Lecture notes: designing a minibinder against a glyoxalase family protein

The target is a glyoxalase/bleomycin resistance/dioxygenase family protein from Nocardia.

Target sequence: MPGPRFAFTKLLVNDLPAQFDFYSKVFGRVERTRYEFDDRRDPLAEIIMTSPDGTEQSLVLLHYKNRPAPAPGSAVIGFEVHGLDDIVRRAEQAGATVTEPPTTMTEIGIRVAFVADPEGHVLELFERL

Starting binder, 63 residues: SLEDGIRIKVYRDAQGRRMLAVRTLEGRLMARFVVINDNVIEEIENNGYPVDVDFLLAVLRLR

Backbone model:
Amino acid sequence: MPGPRFAFTKLLVNDLPAQFDFYSKVFGRVERTRYEFDDRRDPLAEIIMTSPDGTEQSLVLLHYKNRPAPAPGSAVIGFEVHGLDDIVRRAEQAGATVTEPPTTMTEIGIRVAFVADPEGHVLELFERL
Amino acid sequence: SLEDGIRIKVYRDAQGRRMLAVRTLEGRLMARFVVINDNVIEEIENNGYPVDVDFLLAVLRLR
């Protein structure tokens, strides 16, 4: 009997189109599926994002239309990247805030940076040396 | 996975009927249903696309 599998993460957002544009432009996320439920007491929309080849676990953007998203920052979402300095620059140009600039950690063979997306969700970006 | 590459909207039309529309990612209407209840939907328009009704009912039940 197979055990549980980690399947997805949902980020609660206020501006669904802008947040999708950010993750698409900076991290190449593509829309796999979109749901919109306007006929319920708490109407919502969500975009299920994945890698271009569809093989990565989903990162979901969830927007409840009649209430603000809760304060972000309780979770840290990680992306392994190639060309960390360029990705950080693209993130900033797309509206992110750089909270910890690229730092080389030679002892463990990585470079790491932290950015906040346009709504303040915390992203840890790392590159293997 | 099943039903990748589509957009699903559940809404009420001008007459108050519960509706379910399925579109391509480009926004082209694939099919439209009247939602009778969480177990029954009636197709009222299909533009030549295969549509998995059991999947759509599951989506309605999960909301």

Every statement about binding here rests on a computed estimate of the interface, and the structures are modelled too; nothing has been measured.

The first candidate carries E3->S/I8->L/R63->Q. Assessed together, these mutations give a binder predicted to outperform the starting design, so all three are carried forward. In the binder's N-terminal loop, E3 has almost no contact with the target, while S3 forms a hydrogen bond from its backbone to target T33. On strand 1, L8 keeps I8's backbone pairing with R34 and E36 and its contact with Y35. In the C-terminal loop, Q63 still rests against F37, but R63's positive charge near target R40 is gone, which may help. Binder R12 also gains a salt bridge with D39. The three effects cannot be separated.

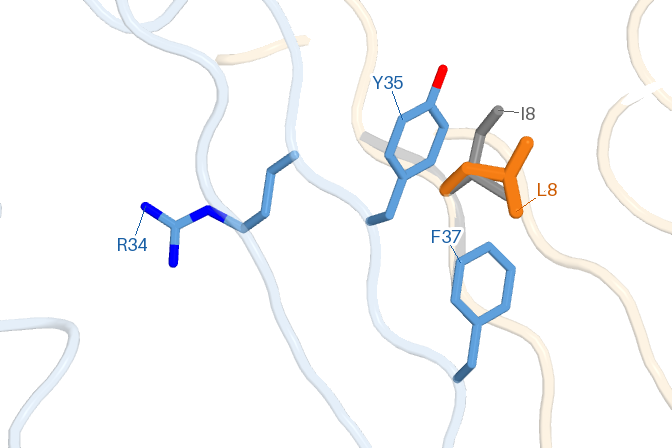
Close-up of I8->L, with the old side chain in gray, the new one in orange and target residues R34, Y35 and F37 in blue. Throughout, dashed lines are the polar contacts of just the one model drawn; the text counts only contacts that most of the models share.

The next candidate has one mutation, A21->S, on strand 2. If tested, it should come out ahead of the working design, according to the prediction, and S21 is kept. Neither alanine nor serine has a steady contact with the target, so the interface does not explain the gain.

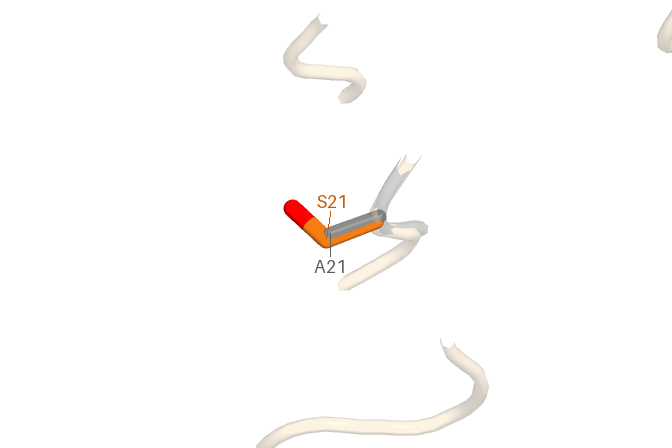
Close-up of A21->S, where no target residue is close enough to be drawn.

Now take L8->I/K9->R/M19->I. Binding of the target is predicted to deteriorate with these mutations, and the working design stays as it was. I8 repeats L8's backbone pairing with R34 and E36 and its contact with Y35. R9, also on strand 1, still lies against E36 and forms a salt bridge with D38, as K9 does. Position 19, on strand 2, has no steady target contact in either form. The listed contacts therefore do not account for the drop.

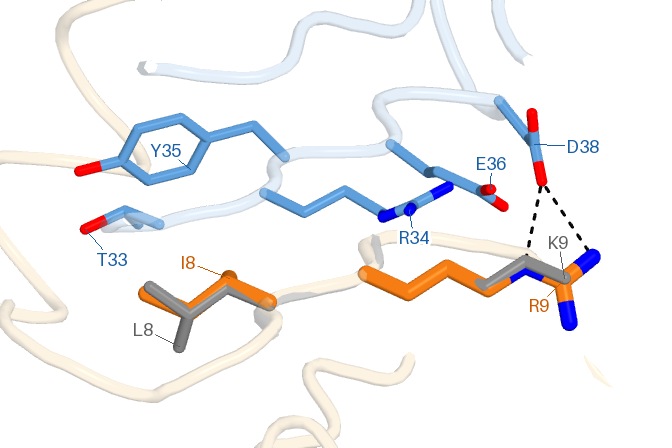
Close-up of L8->I and K9->R, with target residues T33, R34, Y35, E36 and D38.

The next candidate tests L25->R alone, in a binder loop. Assessed by prediction, it underperforms the working design, so L25 stays. L25 rests against target E31. R25 does the same and adds a hydrogen bond from its side chain to E31's backbone. A positive residue beside an acidic one looks sensible on charge, so the contacts leave this result unexplained. An added hydrogen bond is no guarantee of a better design.

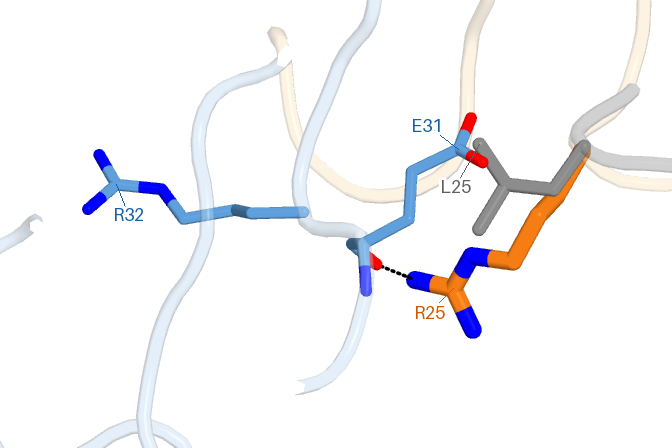
Close-up of L25->R, with target residues E31 and R32.

R18->K/M30->L comes next. If this candidate is tested, it should come out ahead of the working design, by the same kind of prediction, and both mutations are carried forward. On strand 2, R18 lies against D39 and forms a salt bridge with it, and K18 does both as well. Position 30, on strand 3, has no steady contact with the target before or after. Lysine evidently preserves the charge pairing, but the contacts do not show where the gain comes from.

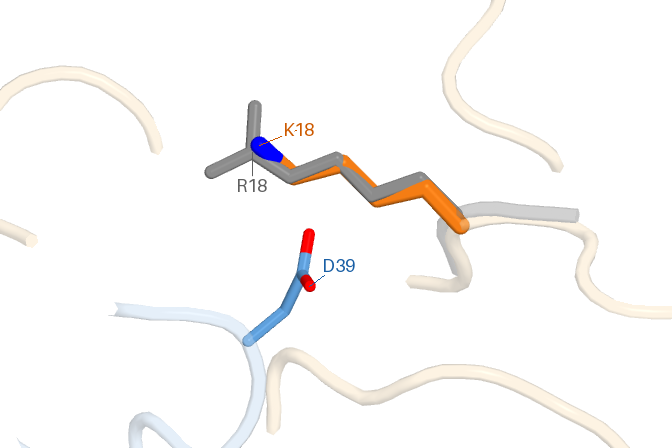
Close-up of R18->K, with target residue D39.

The next candidate brings in three aromatic residues, S3->Y/L25->Y/Q63->W. Binding is predicted to deteriorate sharply, and none of them is kept. In the working design, S3 makes its backbone hydrogen bond to T33, L25 touches E31 and Q63 touches F37. With the mutations, the model finds no placement of the binder it can trust, so no new contacts can be read. All three side chains are much bulkier than those they replace, and crowding is a possible cause, though no single one can be blamed.

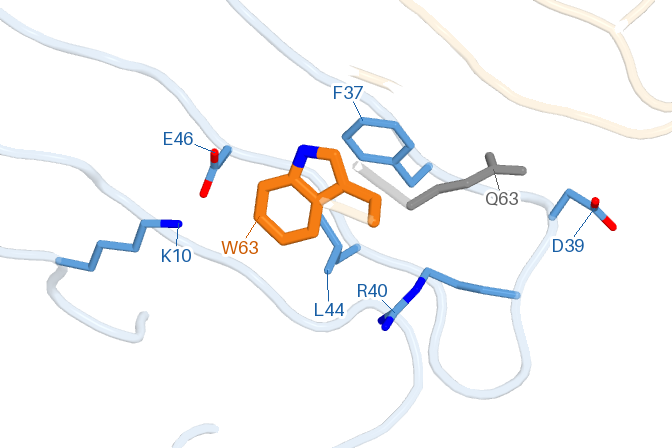
Close-up of Q63->W, with target residues K10, F37, D39, R40, L44 and E46.

S3->N/L62->F follows. Assessed as a pair, these mutations are predicted to underperform the working design, which remains unchanged. N3 keeps the backbone hydrogen bond to T33. Position 62 is on the binder's helix, where L62 rests against Y35 and F37; F62 has no steady contact with the target. The visible change is therefore at 62, but the pair does not show which mutation costs more.

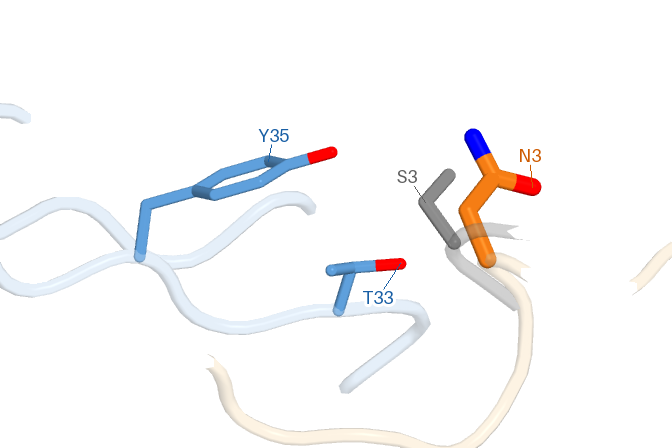
Close-up of S3->N, with target residues T33 and Y35.

With L25->M/L62->M, both replacements are again greasy. If this candidate is tested, it should come out level with the working design, the prediction says, and it is not carried forward. M25 still touches E31, and M62 still touches Y35 and F37. S3 also comes to rest against T33. Methionine resembles leucine in size and polarity, which probably explains why so little changes.

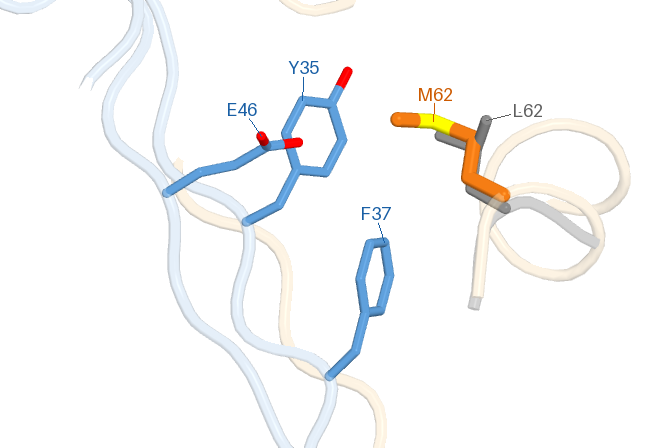
Close-up of L62->M, with target residues Y35, F37 and E46.

The next candidate is K9->R/T24->D/L62->M. Binding is predicted to improve, and all three mutations join the working design. R9 keeps K9's contact with E36 and salt bridge with D38, and adds a salt bridge with E36. Position 24, in a loop, has no steady target contact as threonine or aspartate. M62 keeps the contact with Y35 and F37. The extra charge pairing at R9 may contribute, but the trio does not isolate it.

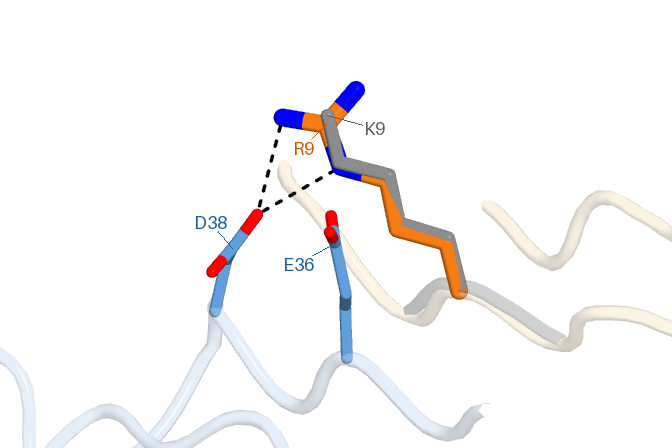
Close-up of K9->R, with target residues E36 and D38.

I6->K/L25->R is next. Assessed by prediction, this candidate performs like the working design, so neither mutation is adopted. Position 6 is on strand 1, and its contact is a backbone pairing with R34, which K6 keeps. R25 again touches E31 and reaches its backbone with a side-chain hydrogen bond. Meanwhile, V10 loses one backbone hydrogen bond, to D39. These small changes fit a level result, but do not reveal whether one mutation offsets the other.

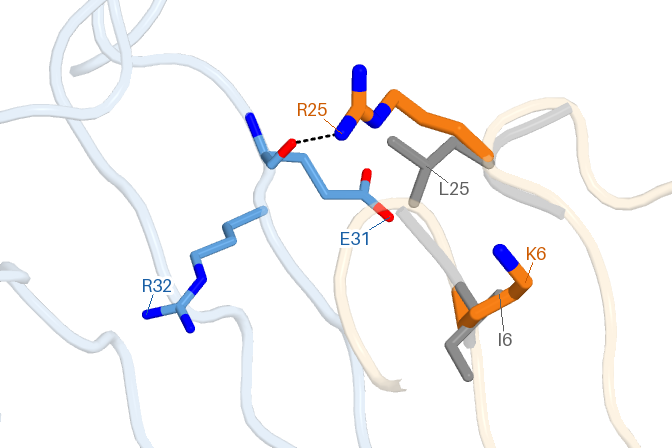
Close-up of I6->K and L25->R, with target residues E31 and R32.

S3->L/V59->W changes the N-terminal loop and the helix together. If tested, this candidate should come out far behind the working design, again as a prediction, and it is dropped. S3 holds T33 through its backbone, and V59 rests against Y35 and F37. After the mutations, the model gives no placement reliable enough to read. Tryptophan is far larger than valine and may not fit, but the leucine at position 3 changed too.

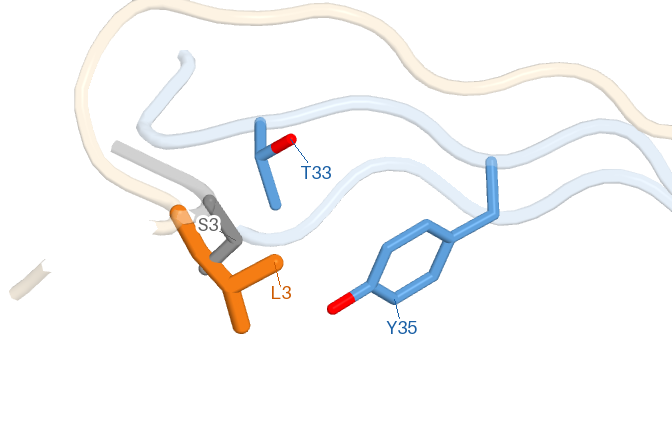
Close-up of S3->L, with target residues T33 and Y35.

The next candidate is Y11->K/L25->F. Binding is predicted to deteriorate greatly, and the working design stands. On strand 1, Y11 only grazes D38 and D39, whereas K11 rests against D38. F25 touches R32 as well as E31. Set against these gains, V10 loses its backbone hydrogen bond to D39, and R9 now lies near the like charge of target K65. That repulsion may hurt, but the contacts do not convincingly explain so large a fall.

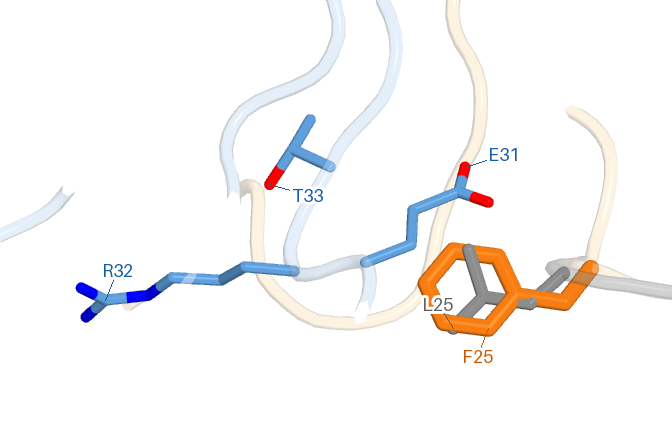
Close-up of L25->F, with target residues E31, R32 and T33.

D4->V/V59->E swaps an acid for a greasy residue in the loop, and a greasy residue for an acid on the helix. Assessed by prediction, the candidate falls far short of the working design, and neither mutation is kept. D4 touches R32 and forms a salt bridge with it, which valine cannot do. V59 sits against Y35 and F37, a poor setting for glutamate's charge. Either mismatch could be to blame, but the model offers no trustworthy placement to check.

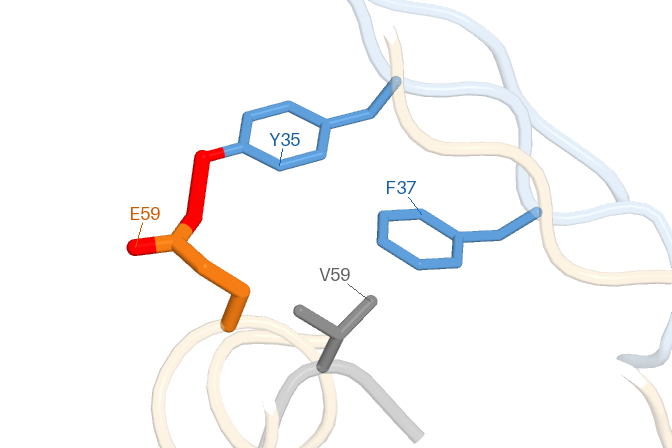
Close-up of V59->E, with target residues Y35 and F37.

Next comes R7->Q/V10->N/K18->E. If this candidate is tested, it should come out far behind the working design, according to the prediction, and none of the three is adopted. On strand 1, R7 forms a salt bridge with E31, while Q7 has only a hydrogen bond to it. N10 keeps the backbone pairing with E36 and D38 and adds a side-chain hydrogen bond to D39's backbone. E18 gives up the salt bridge with D39 and sits near that like charge, although it pairs with R40. The lost charge pairing at 7 and 18 is a likely cost, but the shares are unknown.

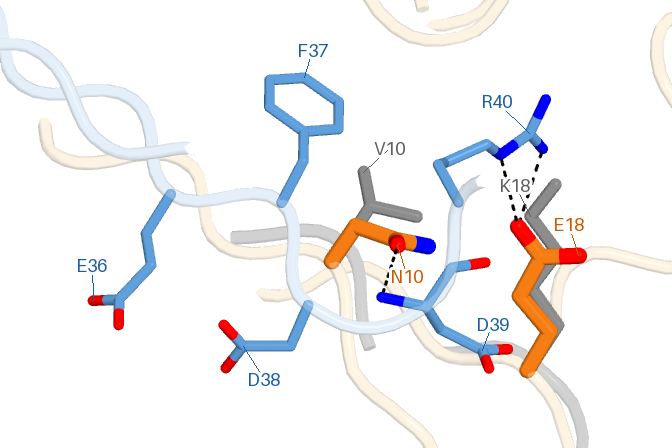
Close-up of V10->N and K18->E, with target residues E36, F37, D38, D39 and R40.

In E42->D/M62->R, the first mutation is on strand 4, away from any steady target contact. Binding is predicted to remain comparable, so the working design is not replaced. M62 touches Y35 and F37, while R62 has no steady contact with the target. Losing that contact does not lower the prediction here, so the contact at 62 may matter less than it appears to, unless D42 compensates.

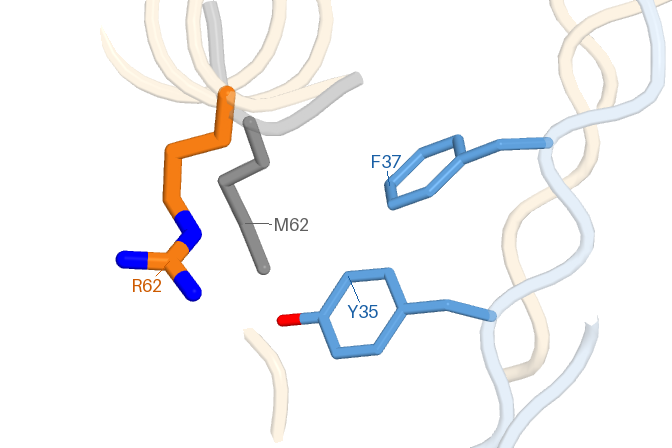
Close-up of M62->R, with target residues Y35 and F37.

I6->K returns, now with A58->R on the helix. Assessed together, the two are predicted to outperform the working design, and both are carried forward. K6 keeps the backbone pairing with R34, and position 58 has no steady target contact in either form. R9 even loses its salt bridge with E36, though not the one with D38. The gain thus has no visible source in the contacts.

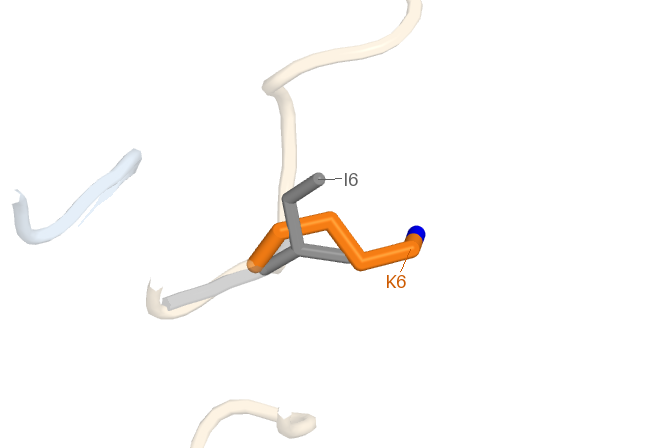
Close-up of I6->K, where no target residue is close enough to be drawn.

R7->S/Q63->L is the next candidate. If tested, it should come out far behind the working design, as predicted, and it is rejected. S7 still touches R34 but loses the salt bridge with E31, being short and uncharged. L63 gives up the contact with F37 and merely brushes R40. The missing charge pairing probably matters, but the change at 63 came with it.

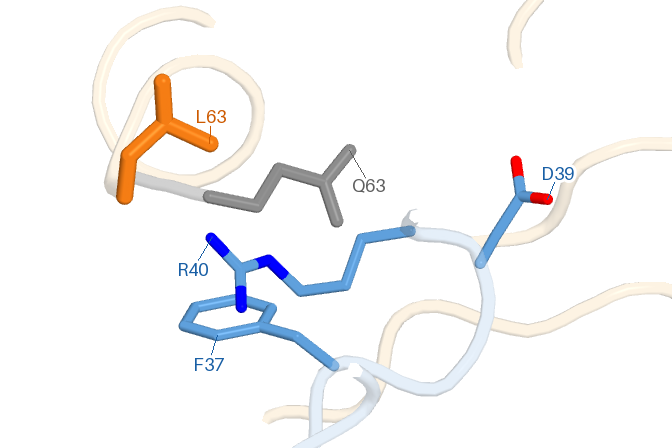
Close-up of Q63->L, with target residues F37, D39 and R40.

V59->F stands alone in its candidate. Binding is predicted to deteriorate greatly, and V59 stays. F59 still touches Y35 and F37, and elsewhere S3 and K6 gain hydrogen bonds to Y35 and T33. The contact list thus looks richer while the prediction is much poorer. The larger aromatic ring may be too big for this spot, and here no second mutation shares the blame.

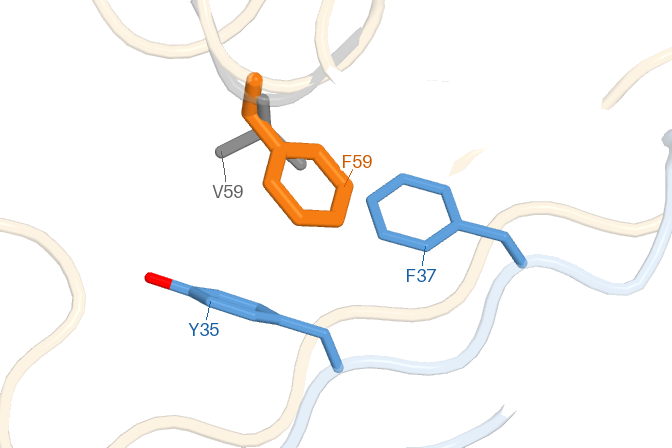
Close-up of V59->F, with target residues Y35 and F37.

The best design overall is therefore the one that took on I6->K/A58->R, and it is predicted to be far better than the start.

Final binder: SLSDGKRLRVYRDAQGRKMLSVRDLEGRLLARFVVINDNVIEEIENNGYPVDVDFLLRVLRMQ

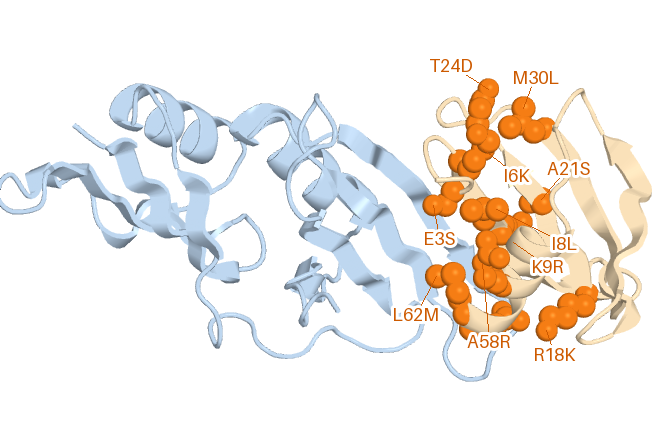
The whole final complex, with the target in pale blue, the binder in pale orange and the side chains that differ from the start as orange spheres.

What does this target want from a binder? The predictions favor a strand that pairs through its backbone with target residues 32 to 38, flanked by side chains matched to their neighbors. Positions 5, 6, 8 and 10 carry that pairing. L8 is the better-supported choice over isoleucine, though never tested alone.

Charge comes next. Keep an acid at 4, facing R32, and arginine at 7, facing E31; every candidate that changed either fell far behind, always with other mutations present. Keep lysine or arginine at 9 and 18, facing the acidic stretch around E36, D38 and D39, where R12 also pairs. Avoid an acid at 18.

Around Y35 and F37, position 59 needs a small, greasy side chain. Phenylalanine alone is costly there, and tryptophan and glutamate appear only in candidates that failed badly. Position 62 suits leucine or methionine, but is less strict, since arginine came out level alongside another mutation.

At the edges, serine serves well at 3 and glutamine at 63, while bulkier replacements came only in poor combinations. Leucine suits 25, methionine looks equivalent, and arginine alone is worse despite its extra hydrogen bond.

Finally, be modest about contacts. A21->S helps in the prediction without touching the target, and V59->F hurts while adding hydrogen bonds, so a longer contact list is not in itself a better design.